The target is a JAB domain-containing protein from the FCB group of bacteria. Its binding site combines an exposed strand, a neighbouring pocket and a rim of loops and helices.

Target sequence: MIVLPAGLRGMMSAVWIQNNRHWDELAGQNTLTQLLGTGKPTQREYLGCLAGEVTNDTLWVRELLAAADLKQLQFAVAGNCDQVDHFVGTWHTHPYRAGPDGRALKEPGLSALDLETFASARDLVTLVMWDMDSIDVAAKAPDGSVRHPVPLSPR

Starting minibinder, 94 residues: MILKLILILEEMRDDPELYKEVQKELEKVLEKFFRKEFKKGHEGDPGFKVFMGEGSAKNMIKELEEFPEEDKKDVLKDLKKILEKYKKKYKKRR

Predicted starting complex, target first:
């Protein structure tokens, strides 16, 4: 009942990659890094807004838009989507975290805290991209109750 | 100071049940702090939302380095109190 087109999925993957850059990709970098003046590697959550429409029990995501007042940490993100016309929900990312032995740990899926925020928000849908190709979804039923997980359709 | 708190926490790692308990208490305090700090200046914005993952207490404590000392003074005091309480429990259980 939730449609997220492949093109928008690709844009989300690019944003996930940009916010999950590891230190070793940039440290000891060649001339290009110095020329562009790029900063330290960044592993942080990103939050964006979803615009779309609801037709005959199907929610169509049509556009990804920037959130206002974006604040990002490795484990949290905040922002505002009130400015978005045809608002249907939010999406955010989970970067990898450093494990106890230095290995990358994934943070799969929407957290209990994410679902609490979603439940009290006016969002109809919320998504998290927790790996380059992995999305978890929650949605509101017609009675306002939270359903999780919810499948996505690429069409 | 932040390093000192992390070292005290990691000292308890070999008692998994106690470690889990202290993590849970620390995470409650840290979650409250970060939600409050994110909402600063946005108290009148009902559409301002905070999404928060399942961070470990260690990683959440590390992120306190991003904040001015005056903003984190009280939360550091609360974290220290919790860690001292559980360090006493840890020593008794050995």
């Amino acid at each position: 009942m939730i449609v997220l087109p492949a093109g928008l999925r690709g844009m989300m993957s690019a944003v996930w990659i940009q916010n999950n850059r590891h230190w070793d990709e940039l440290a000891g970098q060649n001339t290009l890094t110095q020329l562009l003046g790029t900063g330290k590697p960044t592993q942080r959550e990103y939050l964006g807004c979803l615009a779309g429409e609801v037709t005959n029990d199907t929610l169509w995501v049509r556009e990804l838009l920037a959130a206002a007042d974006l604040k990002q940490l490795q484990f949290a993100v905040a922002g505002n989507c009130d400015q978005v016309d045809h608002f249907v929900g939010t999406w955010h990312t989970h970067p990898y975290r450093a494990g106890p032995d230095g290995r990358a740990l994934k943070e799969p899926g929407l957290s209990a805290l994410d679902l609490e925020t979603f439940a009290s928000a006016r969002d109809l849908v919320t998504l998290v991209m927790w790996d380059m190709d992995s999305i978890d979804v929650a949605a509101k039923a017609p009675d306002g109750s939270v359903r999780h997980p919810v499948p996505l359709s690429p069409r | 100071m932040i390093l000192k708190l992390i070292l005290i926490l990691e000292e308890m790692r070999d008692d998994p049940e106690l470690y889990k308990e202290v993590q849970k208490e620390l995470e409650k305090v840290l979650e409250k702090f970060f939600r409050k700090e994110f909402k600063k200046g946005h108290e009148g914005d009902p559409g301002f939302k905070v999404f928060m993952g399942e961070g470990s207490a260690k990683n959440m404590i590390k992120e306190l380095e991003e904040f001015p000392e005056e903003d984190k003074k009280d939360v550091l005091k609360d974290l220290k109190k919790i860690l001292e309480k559980y360090k006493k429990k840890y020593k008794k259980r050995r």

The binder's short strand and the residue after it form backbone hydrogen bonds with the target's Phe75, Val77 and Gly79. Binder Phe51 occupies the pocket, and the binder's second and third helices cover target Leu73 and Phe75.

All structures and binding outcomes here come from computation, and none has been measured. Each design is made from the best one so far, called the template, and compared with it. Edited residues always belong to the binder, and the residues they touch belong to the target.

## Design 1: F48L/E54A

These edits lie in the loops flanking the binder's strand. Phe48 rests against target Lys71, Ala78 and Gly79, while the backbone of Glu54 hydrogen-bonds to Arg97 and Glu107.

The modelled interface deteriorates. Leu48 reaches only Gly79, Ala54 keeps only the Glu107 bond, and binder Val50 loses touch with Ala78. Leucine probably covers the target's strand less well than a ring, although either edit could be responsible.

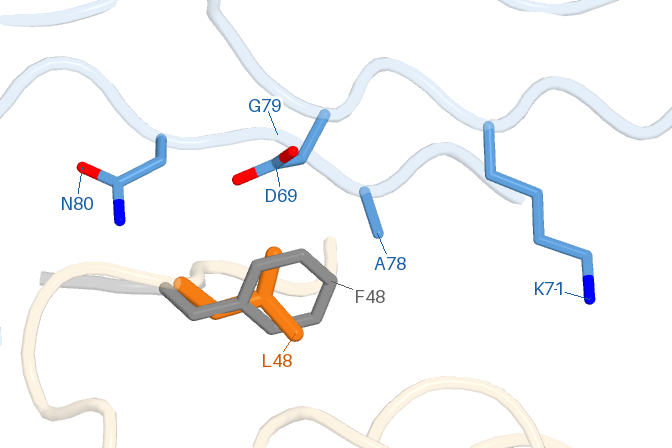
F48L near target Lys71, Ala78 and Gly79, with the old side chain gray, the new one orange and target residues blue. Each close-up shows one of several predicted models, with close polar atoms joined by dashes; the text counts only contacts that most of the models share.

## Design 2: G47Q/K49Q/F51H

Loop residue Gly47 grazes target residues Gly79 to Asp82. On the binder's strand, Lys49 forms a salt bridge with Asp123, and Phe51 sits among Leu47, Thr90, His92, Asp114 and Thr117.

The result is a poorer modelled interface. Gln47 gains a hydrogen bond to Arg122, but Gln49 trades the salt bridge for a hydrogen bond, and His51 packs against only Leu47 and His92. Lost charge pairing and pocket contact plausibly outweigh the gain.

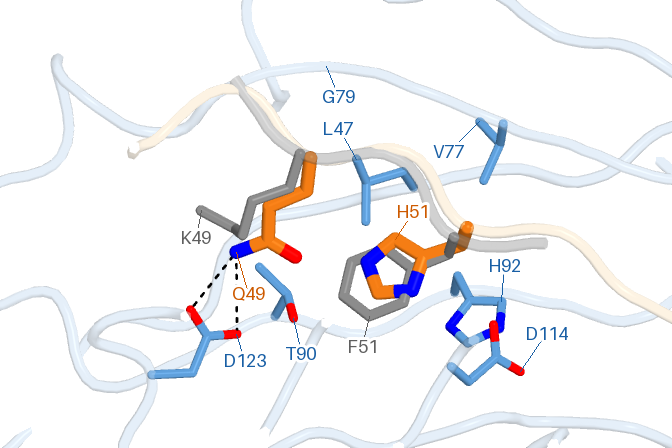
F51H and K49Q with target Leu47, His92 and Asp123.

## Design 3: D45K/F51N/E63F

Asp45, in a loop, lies near the like-charged target Asp69. Phe51 fills the pocket, and Glu63 in the third helix touches Phe75.

The modelled interface deteriorates sharply, and the binder can no longer be placed reliably. A small polar asparagine in place of the pocket's ring is a likely cause, though the three edits cannot be separated.

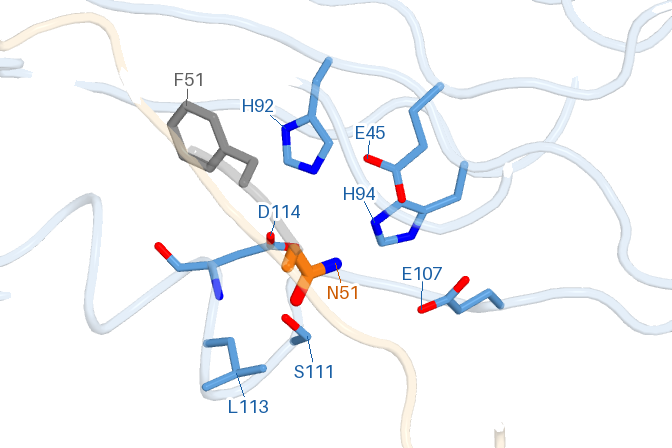
F51N laid onto the template's pose, near target His92, Leu113 and Asp114.

## Design 4: F48M

A single edit replaces the loop ring lying against target Lys71, Ala78 and Gly79.

With methionine, the modelled interface deteriorates. Met48 retains Ala78 and Gly79 and exchanges Lys71 for Asp69, while binder Lys49 loses contact with Thr117. This suggests that a flat, rigid ring suits the surface better than a flexible chain of similar hydrophobicity.

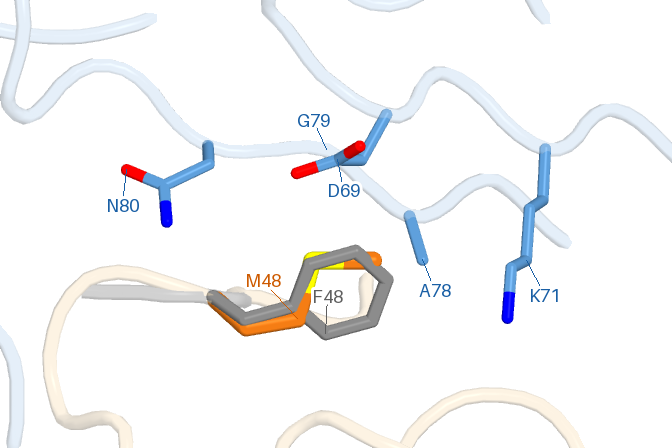
F48M beside target Asp69, Lys71, Ala78 and Gly79.

## Design 5: R35P/G47A/F51I

Arg35, in the second helix, has only slight contact with target Leu113 and Thr117. Gly47 skims the stretch around Asn80, and Phe51 occupies the pocket.

Here the modelled interface deteriorates severely, leaving no dependable pose to inspect. Proline may disrupt the helix because it cannot donate a backbone hydrogen bond, and branched isoleucine may fit the pocket poorly. Neither effect is isolated.

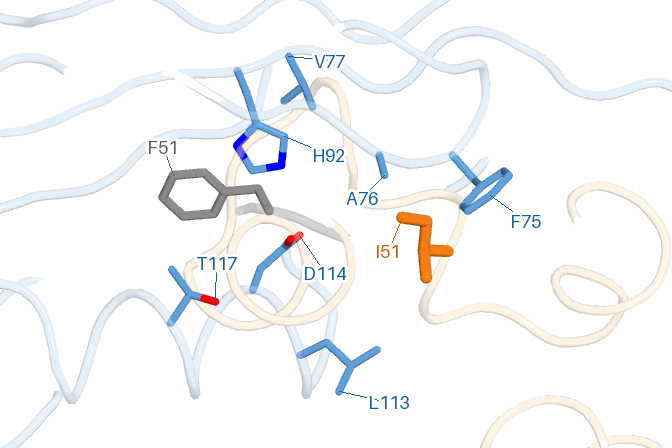
F51I laid onto the template's pose, near target Val77, His92 and Thr117.

## Design 6: N59D/M60I

Both edits fall in the third helix, where Asn59 brushes target Phe75 and Arg97, and Met60 leans on Phe75.

The modelled interface deteriorates. Yet both new side chains touch Phe75, and binder Gly47 and Glu63 gain hydrogen bonds to Asp82 and Gln74, respectively. The contacts do not explain this result.

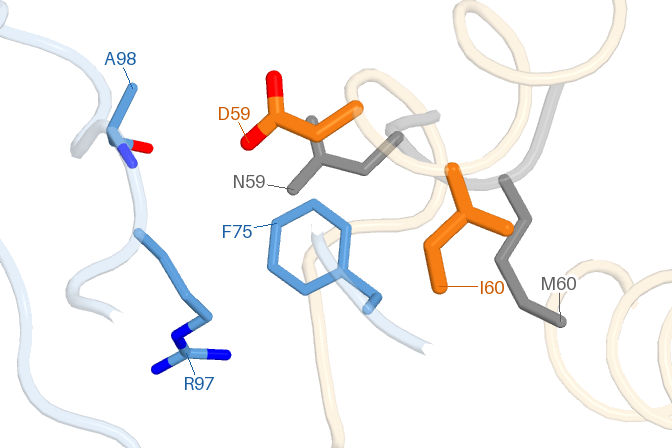
N59D and M60I with target Phe75, Arg97 and Ala98.

## Design 7: F51Y

This edit adds a hydroxyl to the ring enclosed by target Leu47, Thr90, His92, Asp114 and Thr117.

The addition makes the modelled interface deteriorate. Tyr51 keeps most of the packing and hydrogen-bonds to Thr90 and Asp123, while binder Lys49 loses Thr117. Burying a hydroxyl takes room and strips away its water, costs that the new bonds may not repay.

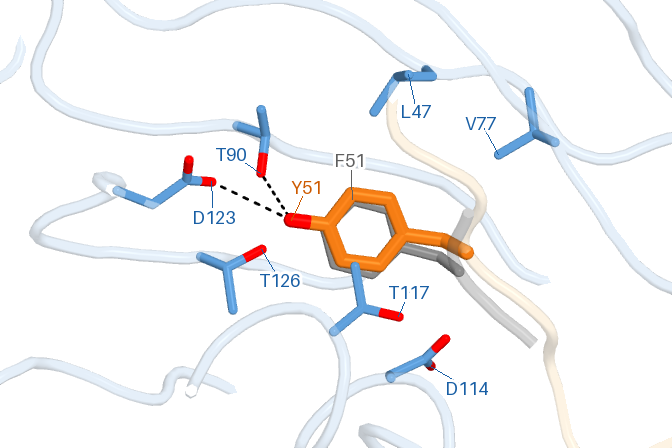
F51Y among target Leu47, Thr90, Thr117 and Asp123.

## Design 8: F51M/E54R/M60F

Phe51 sits in the pocket, the backbone of Glu54 bonds to target Arg97 and Glu107, and Met60 touches Phe75.

A large deterioration of the modelled interface follows, with no trustworthy placement of the binder. Losing the pocket's ring while adding bulk beside Phe75 could be the cause, but there are no contacts to confirm it.

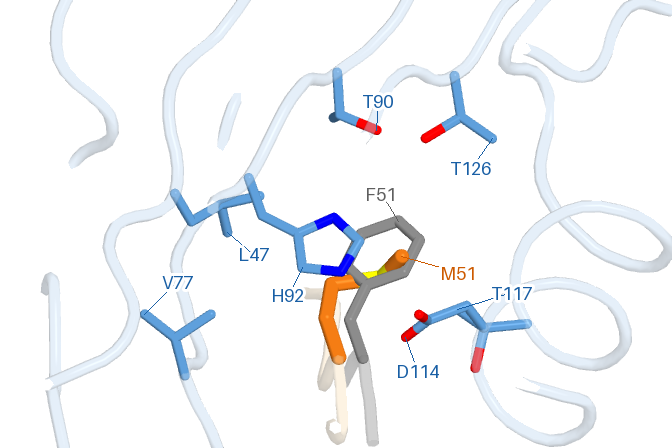
F51M with target Leu47, Thr90, His92 and Thr117.

## Design 9: E63I

Glu63, lying on target Phe75 from the third helix, becomes hydrophobic.

The modelled interface is essentially unchanged, so the starting design remains the template. Ile63 touches Leu73 as well as Phe75. The position apparently tolerates a nonpolar side chain without gaining much from it.

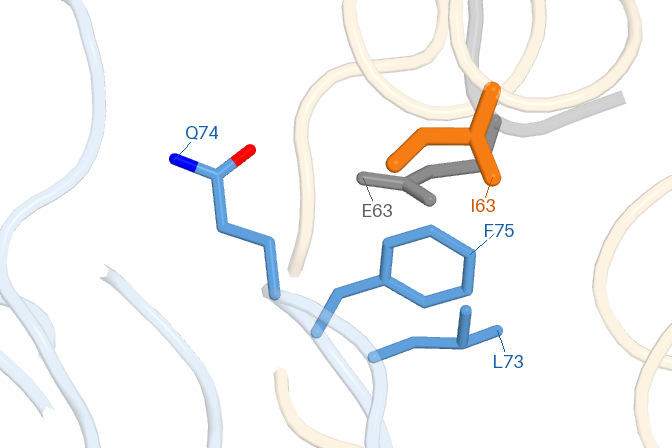
E63I beside target Leu73, Gln74 and Phe75.

## Design 10: F38L

Phe38, in the second helix, contacts target Leu73, Ala76, Val77 and Ala78, and its backbone hydrogen-bonds to Lys71.

The modelled interface improves, and F38L enters the template. Leu38 keeps the backbone bond and packs against just Lys71 and Leu73, while binder Arg13 now reaches Pro100. A smaller hydrophobic side chain may let the helix settle more comfortably, though the contacts alone do not establish this.

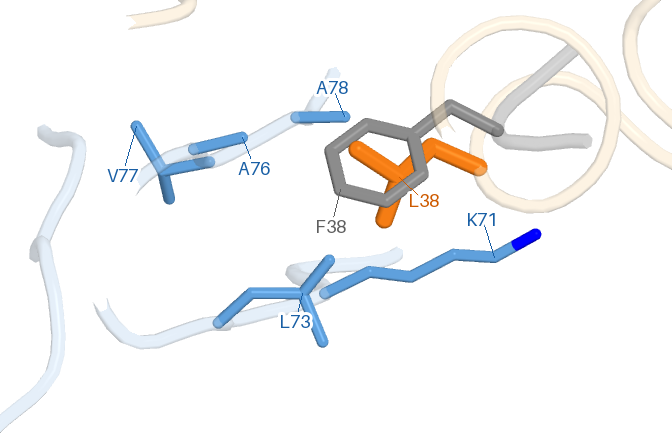
F38L with target Lys71, Leu73, Ala76 and Ala78.

## Design 11: R35L/F51M

Arg35 lies at the fringe of target Leu113 and Thr117, while Phe51 reaches into the pocket as far as Leu47 and Thr90.

Against the new template, the modelled interface deteriorates. Leu35 makes no lasting contact, and binder Glu31 loses Leu113. Met51 keeps its backbone bond to Val77 but misses Leu47 and Thr90, so incomplete filling of the pocket probably contributes.

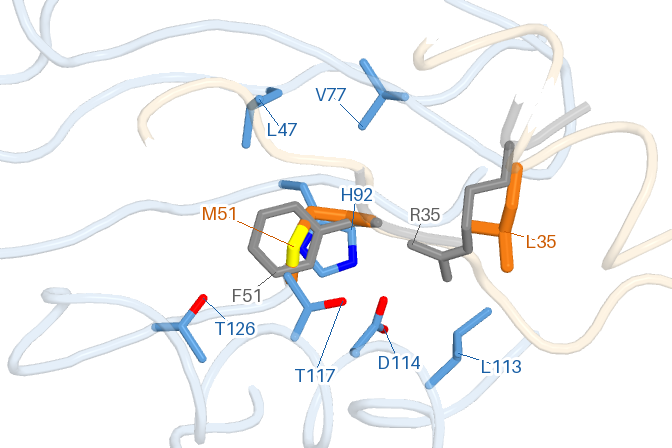
F51M and R35L near target Leu47, His92, Leu113 and Thr117.

## Design 12: F51M

The same replacement of the pocket's ring is now made alone.

Again the modelled interface deteriorates. Met51 touches target Val77, His92, Asp114 and Thr117, but neither Leu47 nor Thr90. This edit is thus unfavorable by itself, likely because the pocket calls for phenylalanine's shape as well as its nonpolar character.

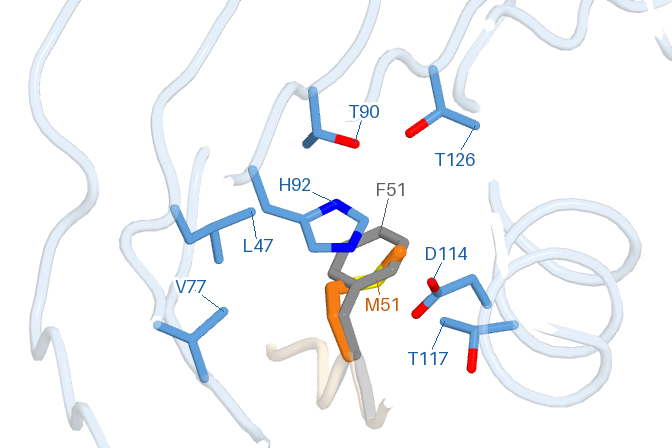
F51M among target Leu47, Val77, Thr90 and His92.

## Design 13: F48Y/E54R/N59L

Phe48 covers target Lys71, Ala78 and Gly79. In this template, Glu54 touches Ser111 and hydrogen-bonds to Glu107 and Ala112, while Asn59 only skirts Gln74, Phe75, Arg97 and Ala98.

The modelled interface improves, and all three edits are carried forward. Tyr48 hydrogen-bonds to the backbone of Asp69 and lies against Asp69, Ala78, Gly79 and Asn80. Arg54 rests on Ser111 and the oppositely charged Glu107, and Leu59 on Gln74, Phe75 and Arg97. An anchored ring, a better charge match and broader packing could each contribute.

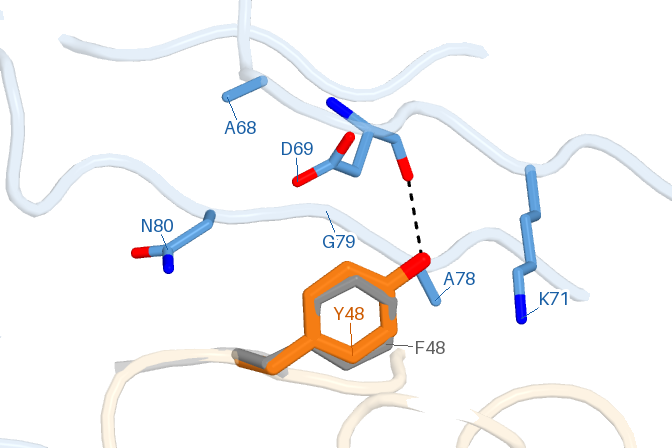
F48Y with target Asp69, Ala78, Gly79 and Asn80.

## Design 14: M52L/E63L/E66K

On the strand, Met52 contacts target Ala76 and Leu113. In the third helix, Glu63 touches Leu73 and Phe75, and Glu66 forms a salt bridge with target Lys40.

Together these edits make the modelled interface deteriorate. Leu52 preserves the old contacts and adds Phe75, but Leu63 loses Leu73, and Lys66 has no stable partner. Reversing the charge opposite a target lysine is one plausible cause.

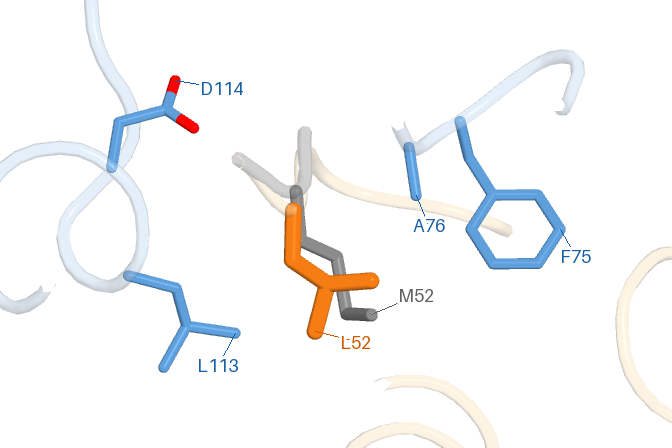
M52L beside target Phe75, Ala76, Leu113 and Asp114.

## Design 15: I8E/R54K/G55S

Ile8, in the first helix, has no persistent target contact. In the loop after the strand, Arg54 touches Glu107 and Ser111, and Gly55 grazes Phe75, Arg97 and Glu107.

The modelled interface holds steady, and the template is retained. Glu8 also finds no partner, Lys54 loses Ser111 but gains a backbone bond to Arg97, and Ser55 meets Phe75. These changes may be minor, or they may cancel.

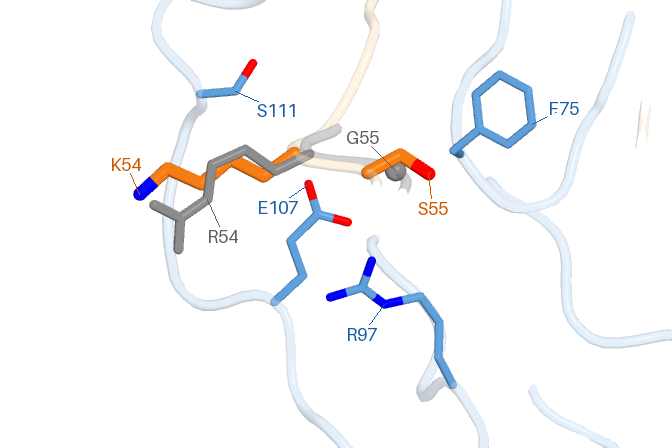
R54K and G55S near target Phe75, Arg97, Glu107 and Ser111.

## Design 16: L38K/K40H/E63Q

Leu38 lies against target Lys71, Leu73 and Ala76. The backbone of binder Lys40, in the following loop, bonds to Lys71, and Glu63 contacts Leu73 and Phe75.

The modelled interface deteriorates greatly, and no reliable pose emerges. Lys38 would bring a positive charge onto a hydrophobic patch beside a target lysine, making it the leading suspect, although the other edits may contribute.

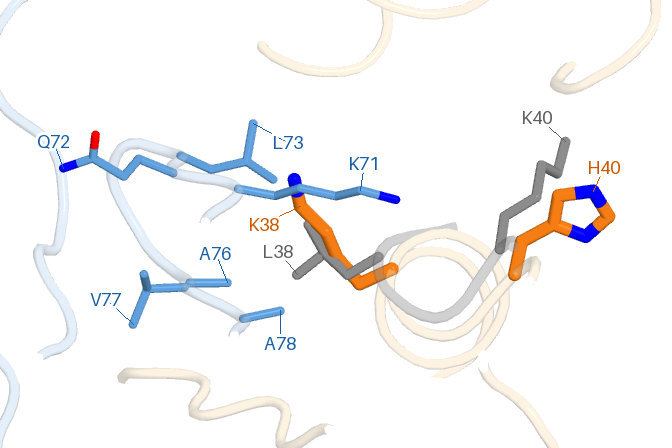
L38K and K40H with target Lys71, Leu73 and Ala76.

## Design 17: F34Q/G53S

Phe34, in the second helix, covers target Leu73 and Phe75. Gly53, just beyond the strand, uses its backbone to hydrogen-bond with Glu45 and Phe75.

This pair improves the modelled interface and joins the template. Ser53 keeps both backbone bonds, adds a side-chain hydrogen bond to Glu45 and touches His94. Gln34 retains only Leu73, while binder Leu38 gains Val77 and Ala78, and binder Ile6 reaches target Leu35. A few contacts elsewhere disappear. The small hydroxyl seems well suited to its polar surroundings, but repacking around the helix may matter too.

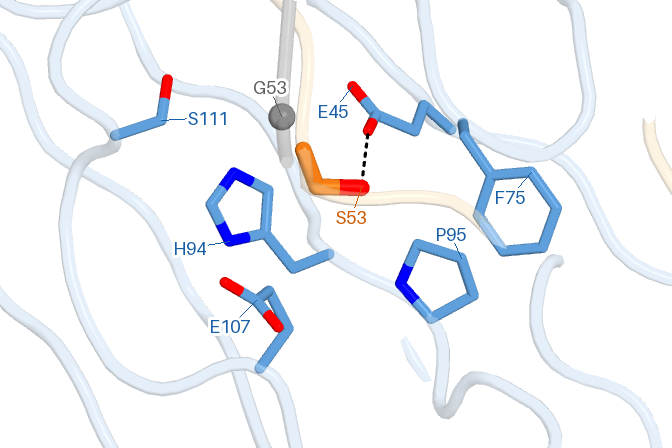
G53S with target Glu45, Phe75 and His94.

## Design 18: G55H/E63R/E66W

Loop residue Gly55 lightly touches target Phe75 and Arg97. Glu63 rests on Leu73 and Gln74 and bonds to the latter's backbone, while Glu66 now only grazes target Gly39 and Lys40.

The modelled interface deteriorates steeply. His55 contacts Phe75 and Arg97 and bonds to Glu107, Arg63 moves to Phe75, and Trp66 meets Gln74. Meanwhile, binder Ile6 and Gln34 lose their packing, and binder Arg35 loses a salt bridge to Glu116. The bulkier side chains may win local contacts by displacing the other helices.

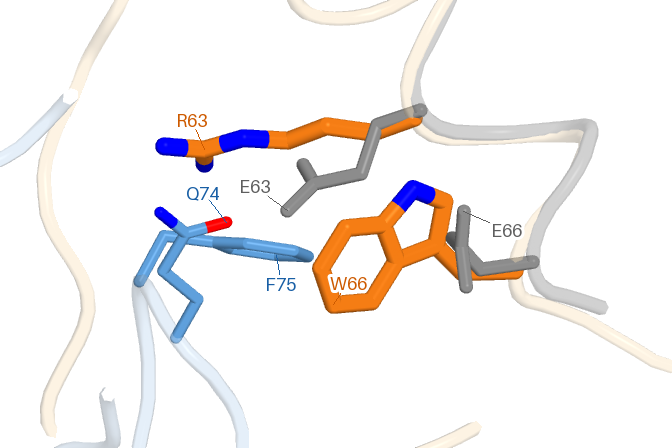
E63R and E66W near target Gln74 and Phe75, with the old binder laid onto the new pose.

## What the target wants

The best design is design 17, which carries F34Q/F38L/F48Y/G53S/E54R/N59L. Its interface is predicted with confidence and is far better in the model than the starting one.

Final sequence: MILKLILILEEMRDDPELYKEVQKELEKVLEKFQRKELKKGHEGDPGYKVFMSRGSAKLMIKELEEFPEEDKKDVLKDLKKILEKYKKKYKKRR

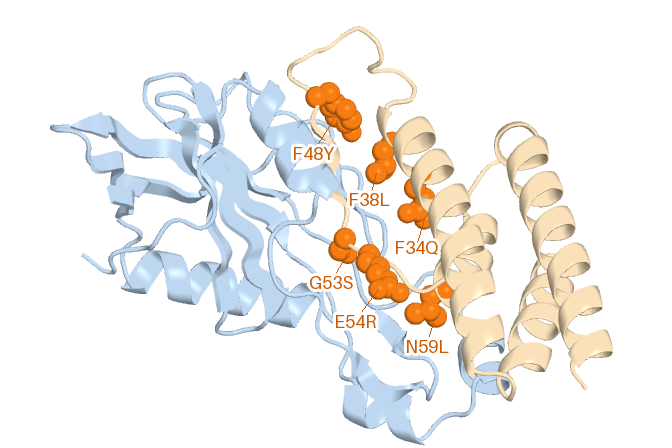
The whole final complex, with the target pale blue, the binder pale orange and side chains that differ from the start as orange spheres.

The predictions favor a binder whose backbone pairs with target Phe75, Val77 and Gly79 and places phenylalanine at position 51 in the pocket. Every design replacing that ring fares worse, including tyrosine and methionine tried alone. Beside it, the best design keeps Lys49 paired with target Asp123 and hydrophobic Met52 against Ala76 and Leu113.

Around this core, the model prefers leucine to phenylalanine at binder position 38, and an aromatic ring at 48. Tyr48, a small polar Ser53, Gln34, a positive Arg54 and a nonpolar Leu59 are favored in combination, with their individual shares unknown. Binder positions 59, 60 and 63 cover the target's Leu73 to Phe75 stretch, and 63 accepts glutamate or isoleucine.

The predictions argue against leucine or methionine at binder position 48. More tentatively, because these edits come in groups, they discourage a positive charge at 38 or 66, proline in the second helix, and added bulk across 55, 63 and 66. They favor extra contacts only in some designs, all of which keep the strand pairing and the pocket's phenylalanine.